User: The target is the Bsr5794 protein from Pseudomonadota.

Target sequence: MAVDGKWNLTIKTPMGDQTGVLTLKQDGDALTGEMAGSSGNAPIENGAVEGDVLKWHAKVTSPMPITLEFEGKIDDGNLAGSVKLGAFGSSTFSGTPA

Starting binder sequence: ESLIDRLLKKLRRMYRLFKRAKKEGDHEYIEWIKKEFEEFARRVKKIMEELEEEEGEELKEEEIEKLKKLLAMVAAVAIIFFFYNSD

Computed backbone of the complex, before any changes:
Amino acid sequence: MAVDGKWNLTIKTPMGDQTGVLTLKQDGDALTGEMAGSSGNAPIENGAVEGDVLKWHAKVTSPMPITLEFEGKIDDGNLAGSVKLGAFGSSTFSGTPA
Amino acid sequence: ESLIDRLLKKLRRMYRLFKRAKKEGDHEYIEWIKKEFEEFARRVKKIMEELEEEEGEELKEEEIEKLKKLLAMVAAVAIIFFFYNSD
């Protein structure tokens, strides 16, 4: 149950840090949820829990299609990890409970 | 000045205009900037696809690094625009 809920994400980018809201729900080894966007929420895809590692994808379609591939862990109630920005490289992210 | 340099300059300008429009609350201009960015991003993606289709063409290391930077900045702006809310 430590996974379930809303998370205030901070994603590092070359243009500065970007904050957003991620909603996660764990169902066994699966993760479902969504990321809040400007034109609505985007469901996460391929969500999984493997040991203590959380993995999920988010497709950003507007203004252009990019698949974000997140991998992280919860440590002492906070989420942290890395995100692959499609073919554009990778960065880090963190999250605190909303 | 290379094509990639010009594209980088244009992307930085679009982002500066977005920040100004956001500060001023000019939501209509923000939407116009998002549309301009969408067209820009499609152009960058097409360039990438053309380079992947030209087997055997050698790019200079300097141009490869500039292209990687351009792609990272396009992704960053796309992420920023995705998370932006006008409340």

All structures and effects on binding here are computed, not measured, and reflect how a structure prediction model judges the interface.

Does the F37M/L71H/F81Y design bind the target more tightly than the starting binder does?

Advisor: No, it is predicted to bind about as tightly, so the starting binder stays. In binder helix 2, F37 rests against target P63 and M64, whereas M37 finds no lasting partner. In helix 3, H71 meets target F88 as the leucine does, and Y81 keeps the backbone hydrogen bond to target S38 and the contact with P63 while also reaching S62. Helix 1 gains hydrogen bonds to target P14 and Q18, which may offset the lost packing.

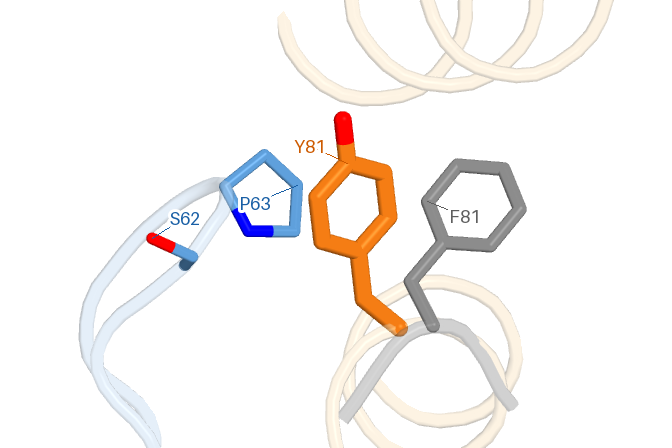
F81Y beside target S62 and P63, with the old side chain in gray, the new one in orange and target residues in blue. Throughout, dashed lines are the polar contacts of just the one model drawn; the discussion ignores those that don't recur across predictions.

User: True or false: A75L/F83S makes this a weaker binder.

Advisor: True, it is predicted to be weaker and is dropped. Binder A75 sits against target L85 and F88, while binder F83 covers target I11, Q18, G20 and M35. The new design cannot be placed reliably on the target. Leucine may crowd a snug site, or serine may leave a nonpolar patch uncovered.

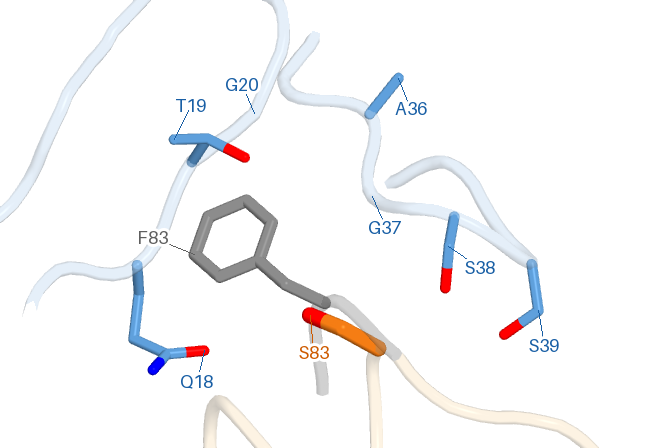
F83S with target Q18 to G20 and A36 to S39.

User: If A72F/F83T were made, would binding suffer?

Advisor: Yes, predicted binding would suffer, so the starting binder remains. Binder A72 only grazes target P14 and F88, and the new complex is too uncertain to show where a phenylalanine would go. Both designs that put a small polar residue in place of binder F83 fare worse, suggesting that the ring matters, though neither tests it alone.

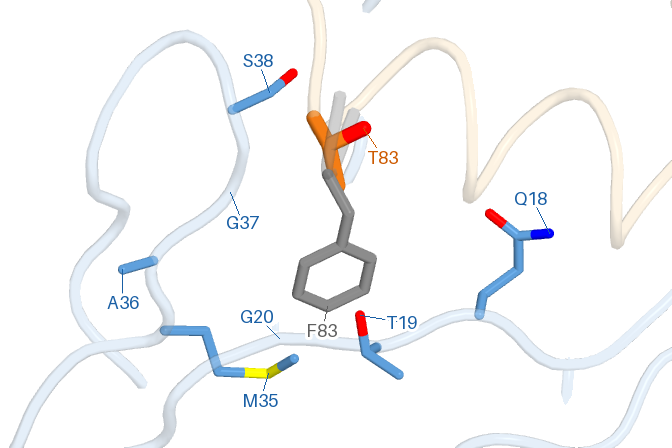
F83T with target Q18 to G20 and M35 to S38.

User: Does Y15H/I80L impair binding?

Advisor: No, modelled binding is left intact, but without a gain the pair is not kept. In binder helix 1, histidine lies against target M15 just as tyrosine does. Binder I80 touches target M15 and Q18, while L80 touches only Q18, and binder F83 trades target Q18 for T19. Both replaced positions seem to tolerate modest changes of shape.

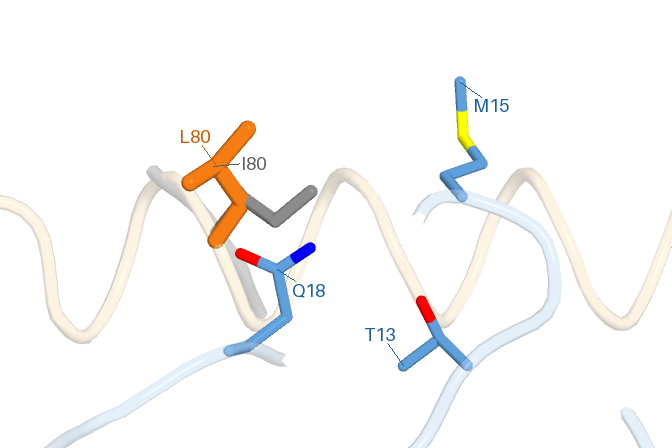
I80L near target T13, M15 and Q18.

User: Any binding benefit from I79N/Y84K?

Advisor: None. It is a large predicted liability and is discarded. Binder I79 nestles among target Q18, L68 and L85, while Y84, in the binder's closing loop, just brushes target S38. No dependable arrangement emerges for the new design. Burying a polar amide against leucines is the likelier cost, although the lysine may contribute.

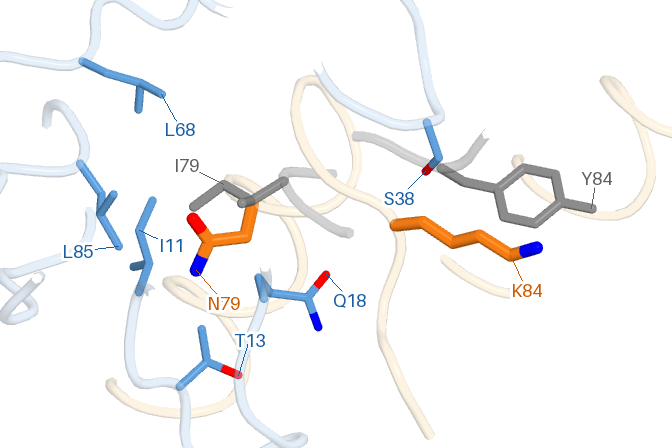
I79N/Y84K with target I11, T13, Q18, S38, L68 and L85.

User: Does the A72L/I80E design bind more tightly than the starting binder?

Advisor: Yes, more tightly in the prediction, and it becomes the best design so far. Where alanine hardly reaches the target, binder L72 leans on target P14 and G89 and forms a backbone-to-backbone hydrogen bond with F88. Binder E80 gives up the isoleucine's contact with target M15 but hydrogen-bonds to Q18, whose amide suits a carboxylate. Either the fuller packing or the polar pairing could account for the gain.

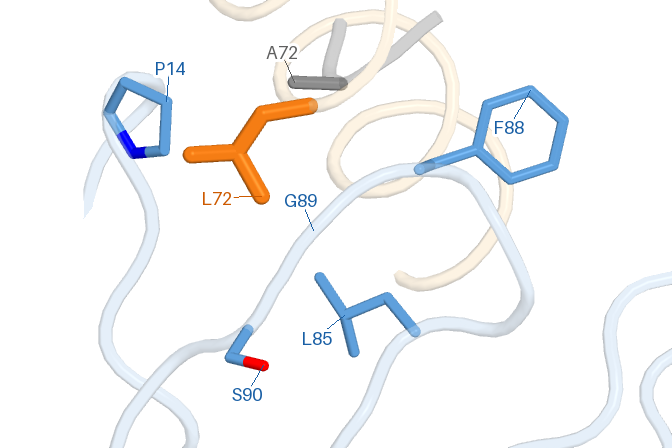
A72L among target P14, L85, F88, G89 and S90.

User: True or false: adding I79L weakens binding.

Advisor: False, predicted binding becomes far stronger, and I79L is carried forward. The isoleucine contacts target Q18, L68 and L85; the leucine contacts I11 and L68, both on target strands. Elsewhere, binder K34 gains a hydrogen bond to target S62 and a contact with P63, and binder F82 gains a backbone hydrogen bond to target S38.

This replacement comes alone, so it earns the credit. Leucine is the same size as isoleucine but branches farther from the backbone, which may let helix 3 settle better against the target.

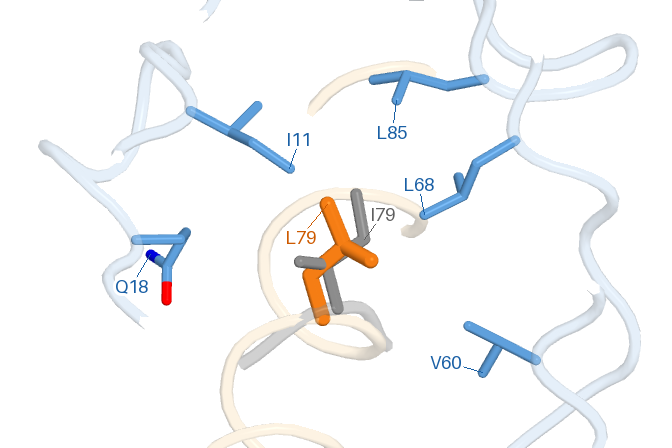
I79L among target I11, Q18, V60, L68 and L85.

User: If E38I/F82V were made, would binding suffer?

Advisor: Yes, it is predicted to suffer badly, and neither replacement stays. Binder F82 spreads across target M35, A36, G37, A42 and V60. Valine reaches only V60 among these, though its backbone still pairs with target S38. Binder position 38 touches target P63 either way, and binder A78 loses target M64. The contacts point mainly to the space vacated by the ring.

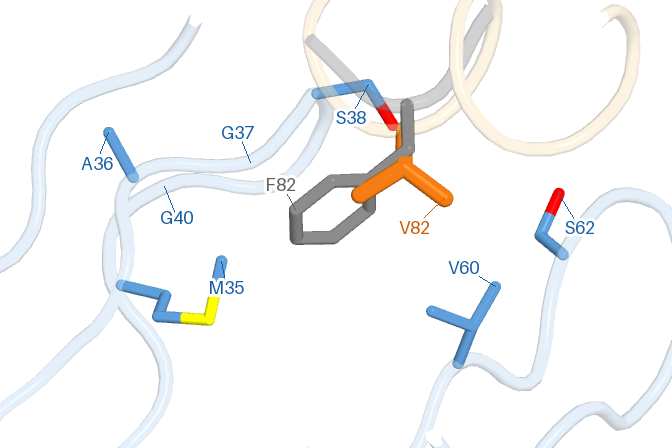
F82V with target M35 to S38, G40, V60 and S62.

User: Does E38L/V74D impair binding?

Advisor: Yes, computed binding is severely impaired, so the pair is dropped. Binder L38 keeps the glutamate's contact with target P63. Binder V74 lies against target M64 and F88, but aspartate only skims M64, and hydrogen bonds to target S62 and F88 vanish elsewhere. A charge on this oily surface is plausibly costly. However, both designs that replace binder E38 do poorly, so its loss may matter too.

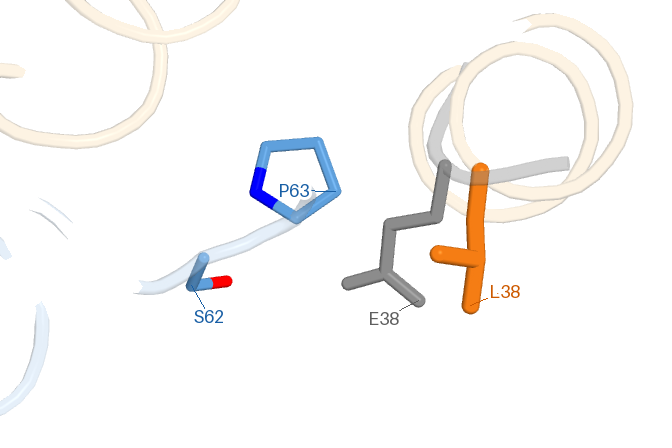
E38L beside target S62 and P63.

User: Any binding benefit from A41L/Y84T?

Advisor: None. The prediction makes it a major liability, and it is set aside. Binder L41 meets target M64 as alanine does, and binder T84 engages target S38 more fully than tyrosine. Yet binder K34 loses target S62 and P63, and binder F37 loses target M64. The bulkier leucine may prop helix 2 away from that target loop.

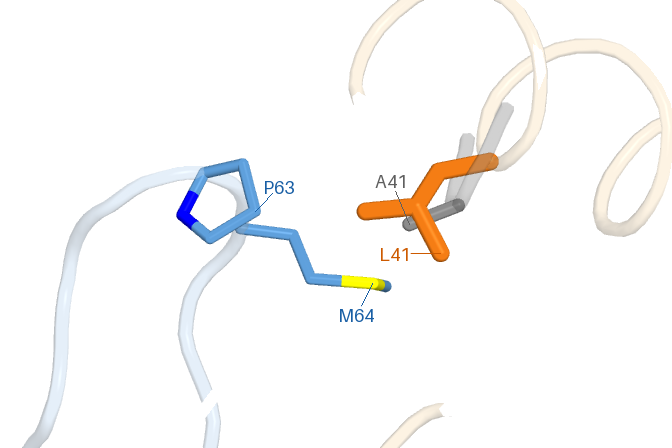
A41L beside target P63 and M64.

User: Does the H27E/A76G design bind more tightly than the best design so far?

Advisor: Yes, it is expected to bind more tightly, and both replacements are kept. Binder position 27 has no persistent target contact before or after. Binder A76 presses against target T13 and M15, whereas glycine only grazes T13 and Q18. Binder K69 now reaches target P14 and binder L79 reaches target Q18, while binder L72 loses its hydrogen bond to target F88. Removing a methyl group might let the helix sit closer, but the contacts do not clearly explain the gain.

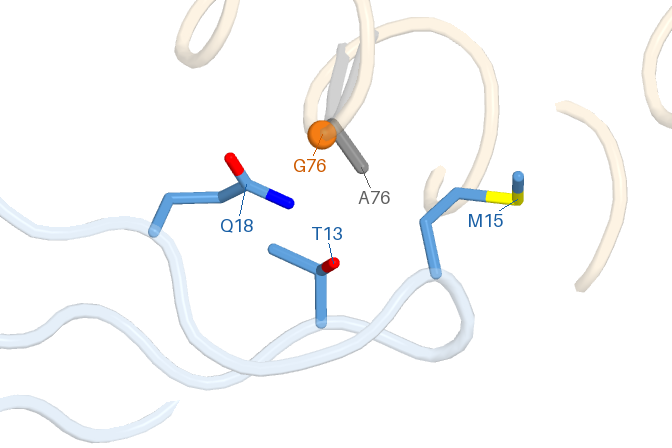
A76G near target T13, M15 and Q18.

User: True or false: Y15K makes this a weaker binder.

Advisor: False; predicted binding hardly shifts, and the tyrosine stays. Lysine also lies against target M15, presumably through its hydrocarbon stem, so a ring seems unnecessary. Binder F83 gains contact with target Q18, while binder E80 loses its hydrogen bond to that residue and binder K69 leaves target P14.

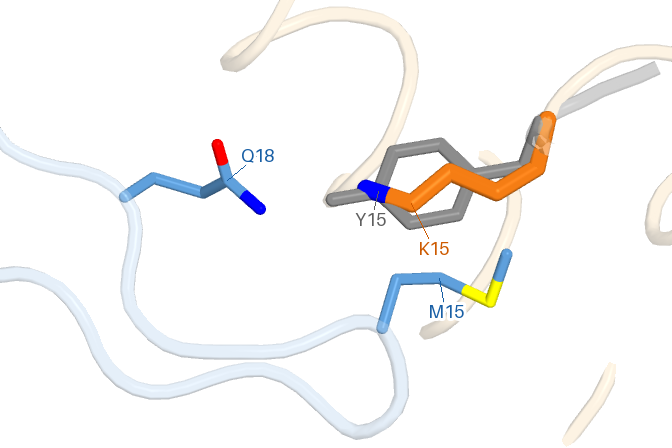
Y15K beside target M15 and Q18.

User: Would binding suffer with K68H/D87E?

Advisor: No, it is predicted to hold steady, leaving the best design so far unchanged. Binder position 68 only brushes target F88 as either lysine or histidine. At the binder's tail, D87 has a glancing contact with target V21 that E87 does not maintain. Both positions appear too peripheral for these replacements to count.

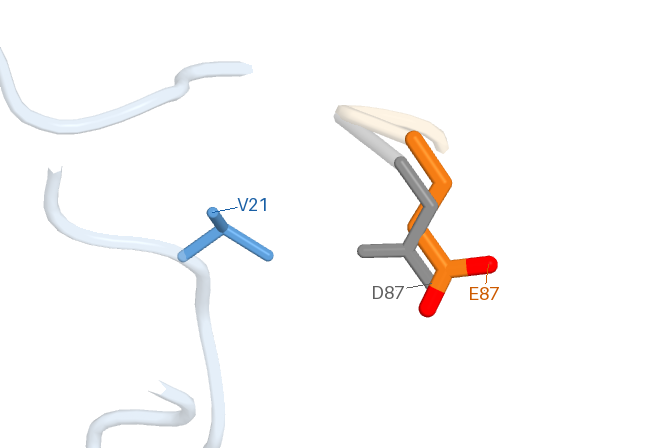
D87E with target V21.

User: Does F37Y/K69R impair binding?

Advisor: No, modelled binding is about the same, and the pair is not adopted. Binder Y37 covers target P63 and M64 just as phenylalanine does, as one would expect when the ring does the packing. Binder R69 has a fainter contact with target P14 than lysine has, at no evident cost.

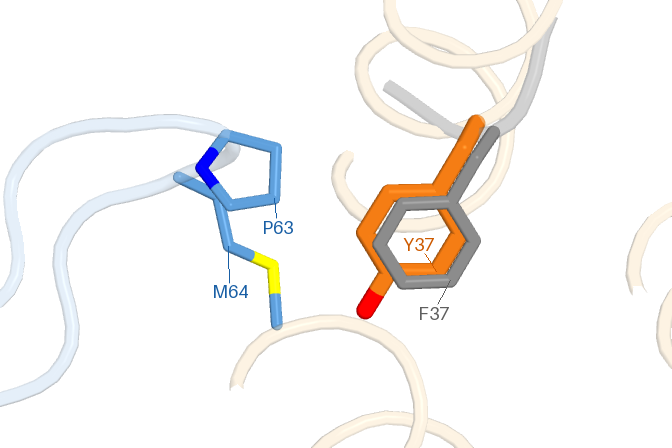
F37Y beside target P63 and M64.

User: Any binding benefit from L71F?

Advisor: None. It is a predicted liability, so leucine stays. Binder L71 touches target F88, and the phenylalanine reaches M64 as well. Binder M48 and L72 also gain contacts, but binder V74 and A75 lose target F88, and binder F37 loses target M64. The large ring seems to displace its neighbours, whereas the smaller histidine is tolerated in F37M/L71H/F81Y.

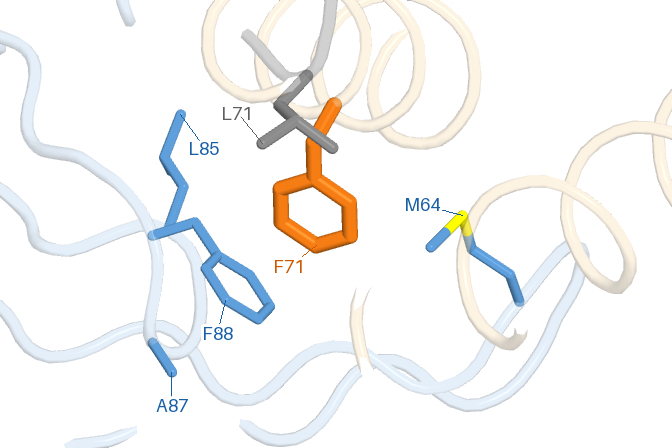
L71F among target M64, L85, A87 and F88.

User: Does the L11I/Y15H/F82W design bind more tightly than the best design so far?

Advisor: Yes, the prediction is tighter binding, and all three replacements are carried forward. Binder W82 retains the phenylalanine's contacts with target M35, A36, G37, A42 and V60 and its backbone hydrogen bonds to S38. It adds a hydrogen bond to the backbone of target A36, using an indole NH that phenylalanine lacks.

Binder I11 just brushes target M15, where leucine has no stable contact, and binder H15 keeps the tyrosine's contact with that methionine. As with Y15K, binder E80 loses its hydrogen bond to target Q18. Tryptophan is the most plausible source of the gain, though it is not tested alone.

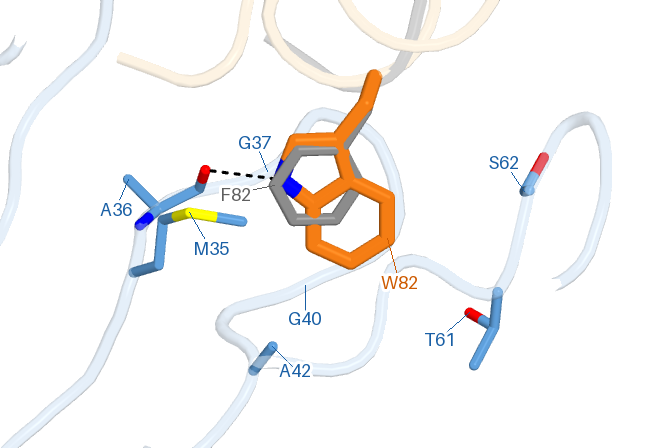
F82W with target M35 to G37, G40, A42, T61 and S62.

User: True or false: K34S/V74F weakens binding.

Advisor: True, predicted binding becomes far weaker, and the pair is rejected. Binder S34 still touches target P63 but lacks the lysine's hydrogen bond to S62. Binder F74 adds target M64 to the valine's contact with F88, yet binder A78 loses M64, and binder F81 and W82 lose their hydrogen bonds to target S38 and A36, respectively. The ring may wedge helix 3 outward, and losing the lysine may add to the damage.

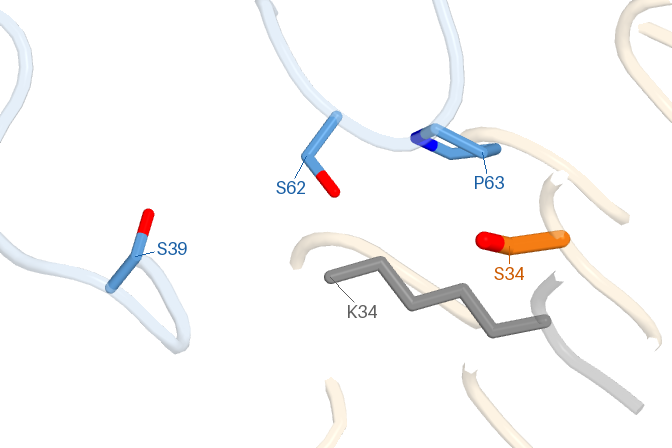
K34S near target S39, S62 and P63.

User: Which design is best overall?

Advisor: The one carrying L11I/Y15H/H27E/A72L/A76G/I79L/I80E/F82W. It is predicted to bind far better than the starting binder, and its interface is modelled with confidence.

Final sequence: ESLIDRLLKKIRRMHRLFKRAKKEGDEEYIEWIKKEFEEFARRVKKIMEELEEEEGEELKEEEIEKLKKLLLMVAGVALEFWFYNSD

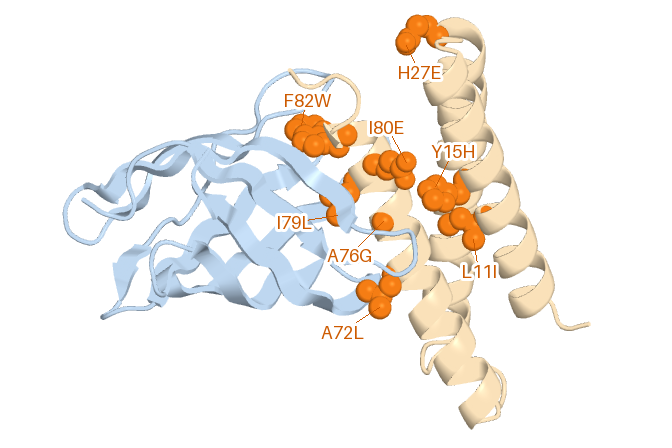
The whole final complex, with the target in pale blue, the binder in pale orange and side chains that differ from the start as orange spheres.

User: What does this target want from a binder?

Advisor: The predictions favor a mostly nonpolar, closely fitted face on binder helix 3. The clearest preference is leucine at 79, against target I11 and L68. Large aromatics are favored at the helix end: tryptophan at 82, spanning target M35 to G37 and hydrogen-bonding to A36 and S38, and phenylalanine at 83, over target Q18 to G20. Binder L71, V74 and A75 give compact packing around target F88. Leucine at 72, glycine at 76 and glutamate at 80 belong to improved designs, though their separate contributions are unknown.

Binder helix 2 holds the target's S62 to M64 loop, and the predictions favor keeping K34, E38, a ring at 37 and a small residue at 41. Binder positions 15, 68, 69 and 87 look more forgiving.

They argue against phenylalanine at binder position 71. From combined replacements, and so less firmly, they also argue against extra bulk at 41, 74 or 75, polar or charged side chains at 74 or 79, and small residues at 82 or 83.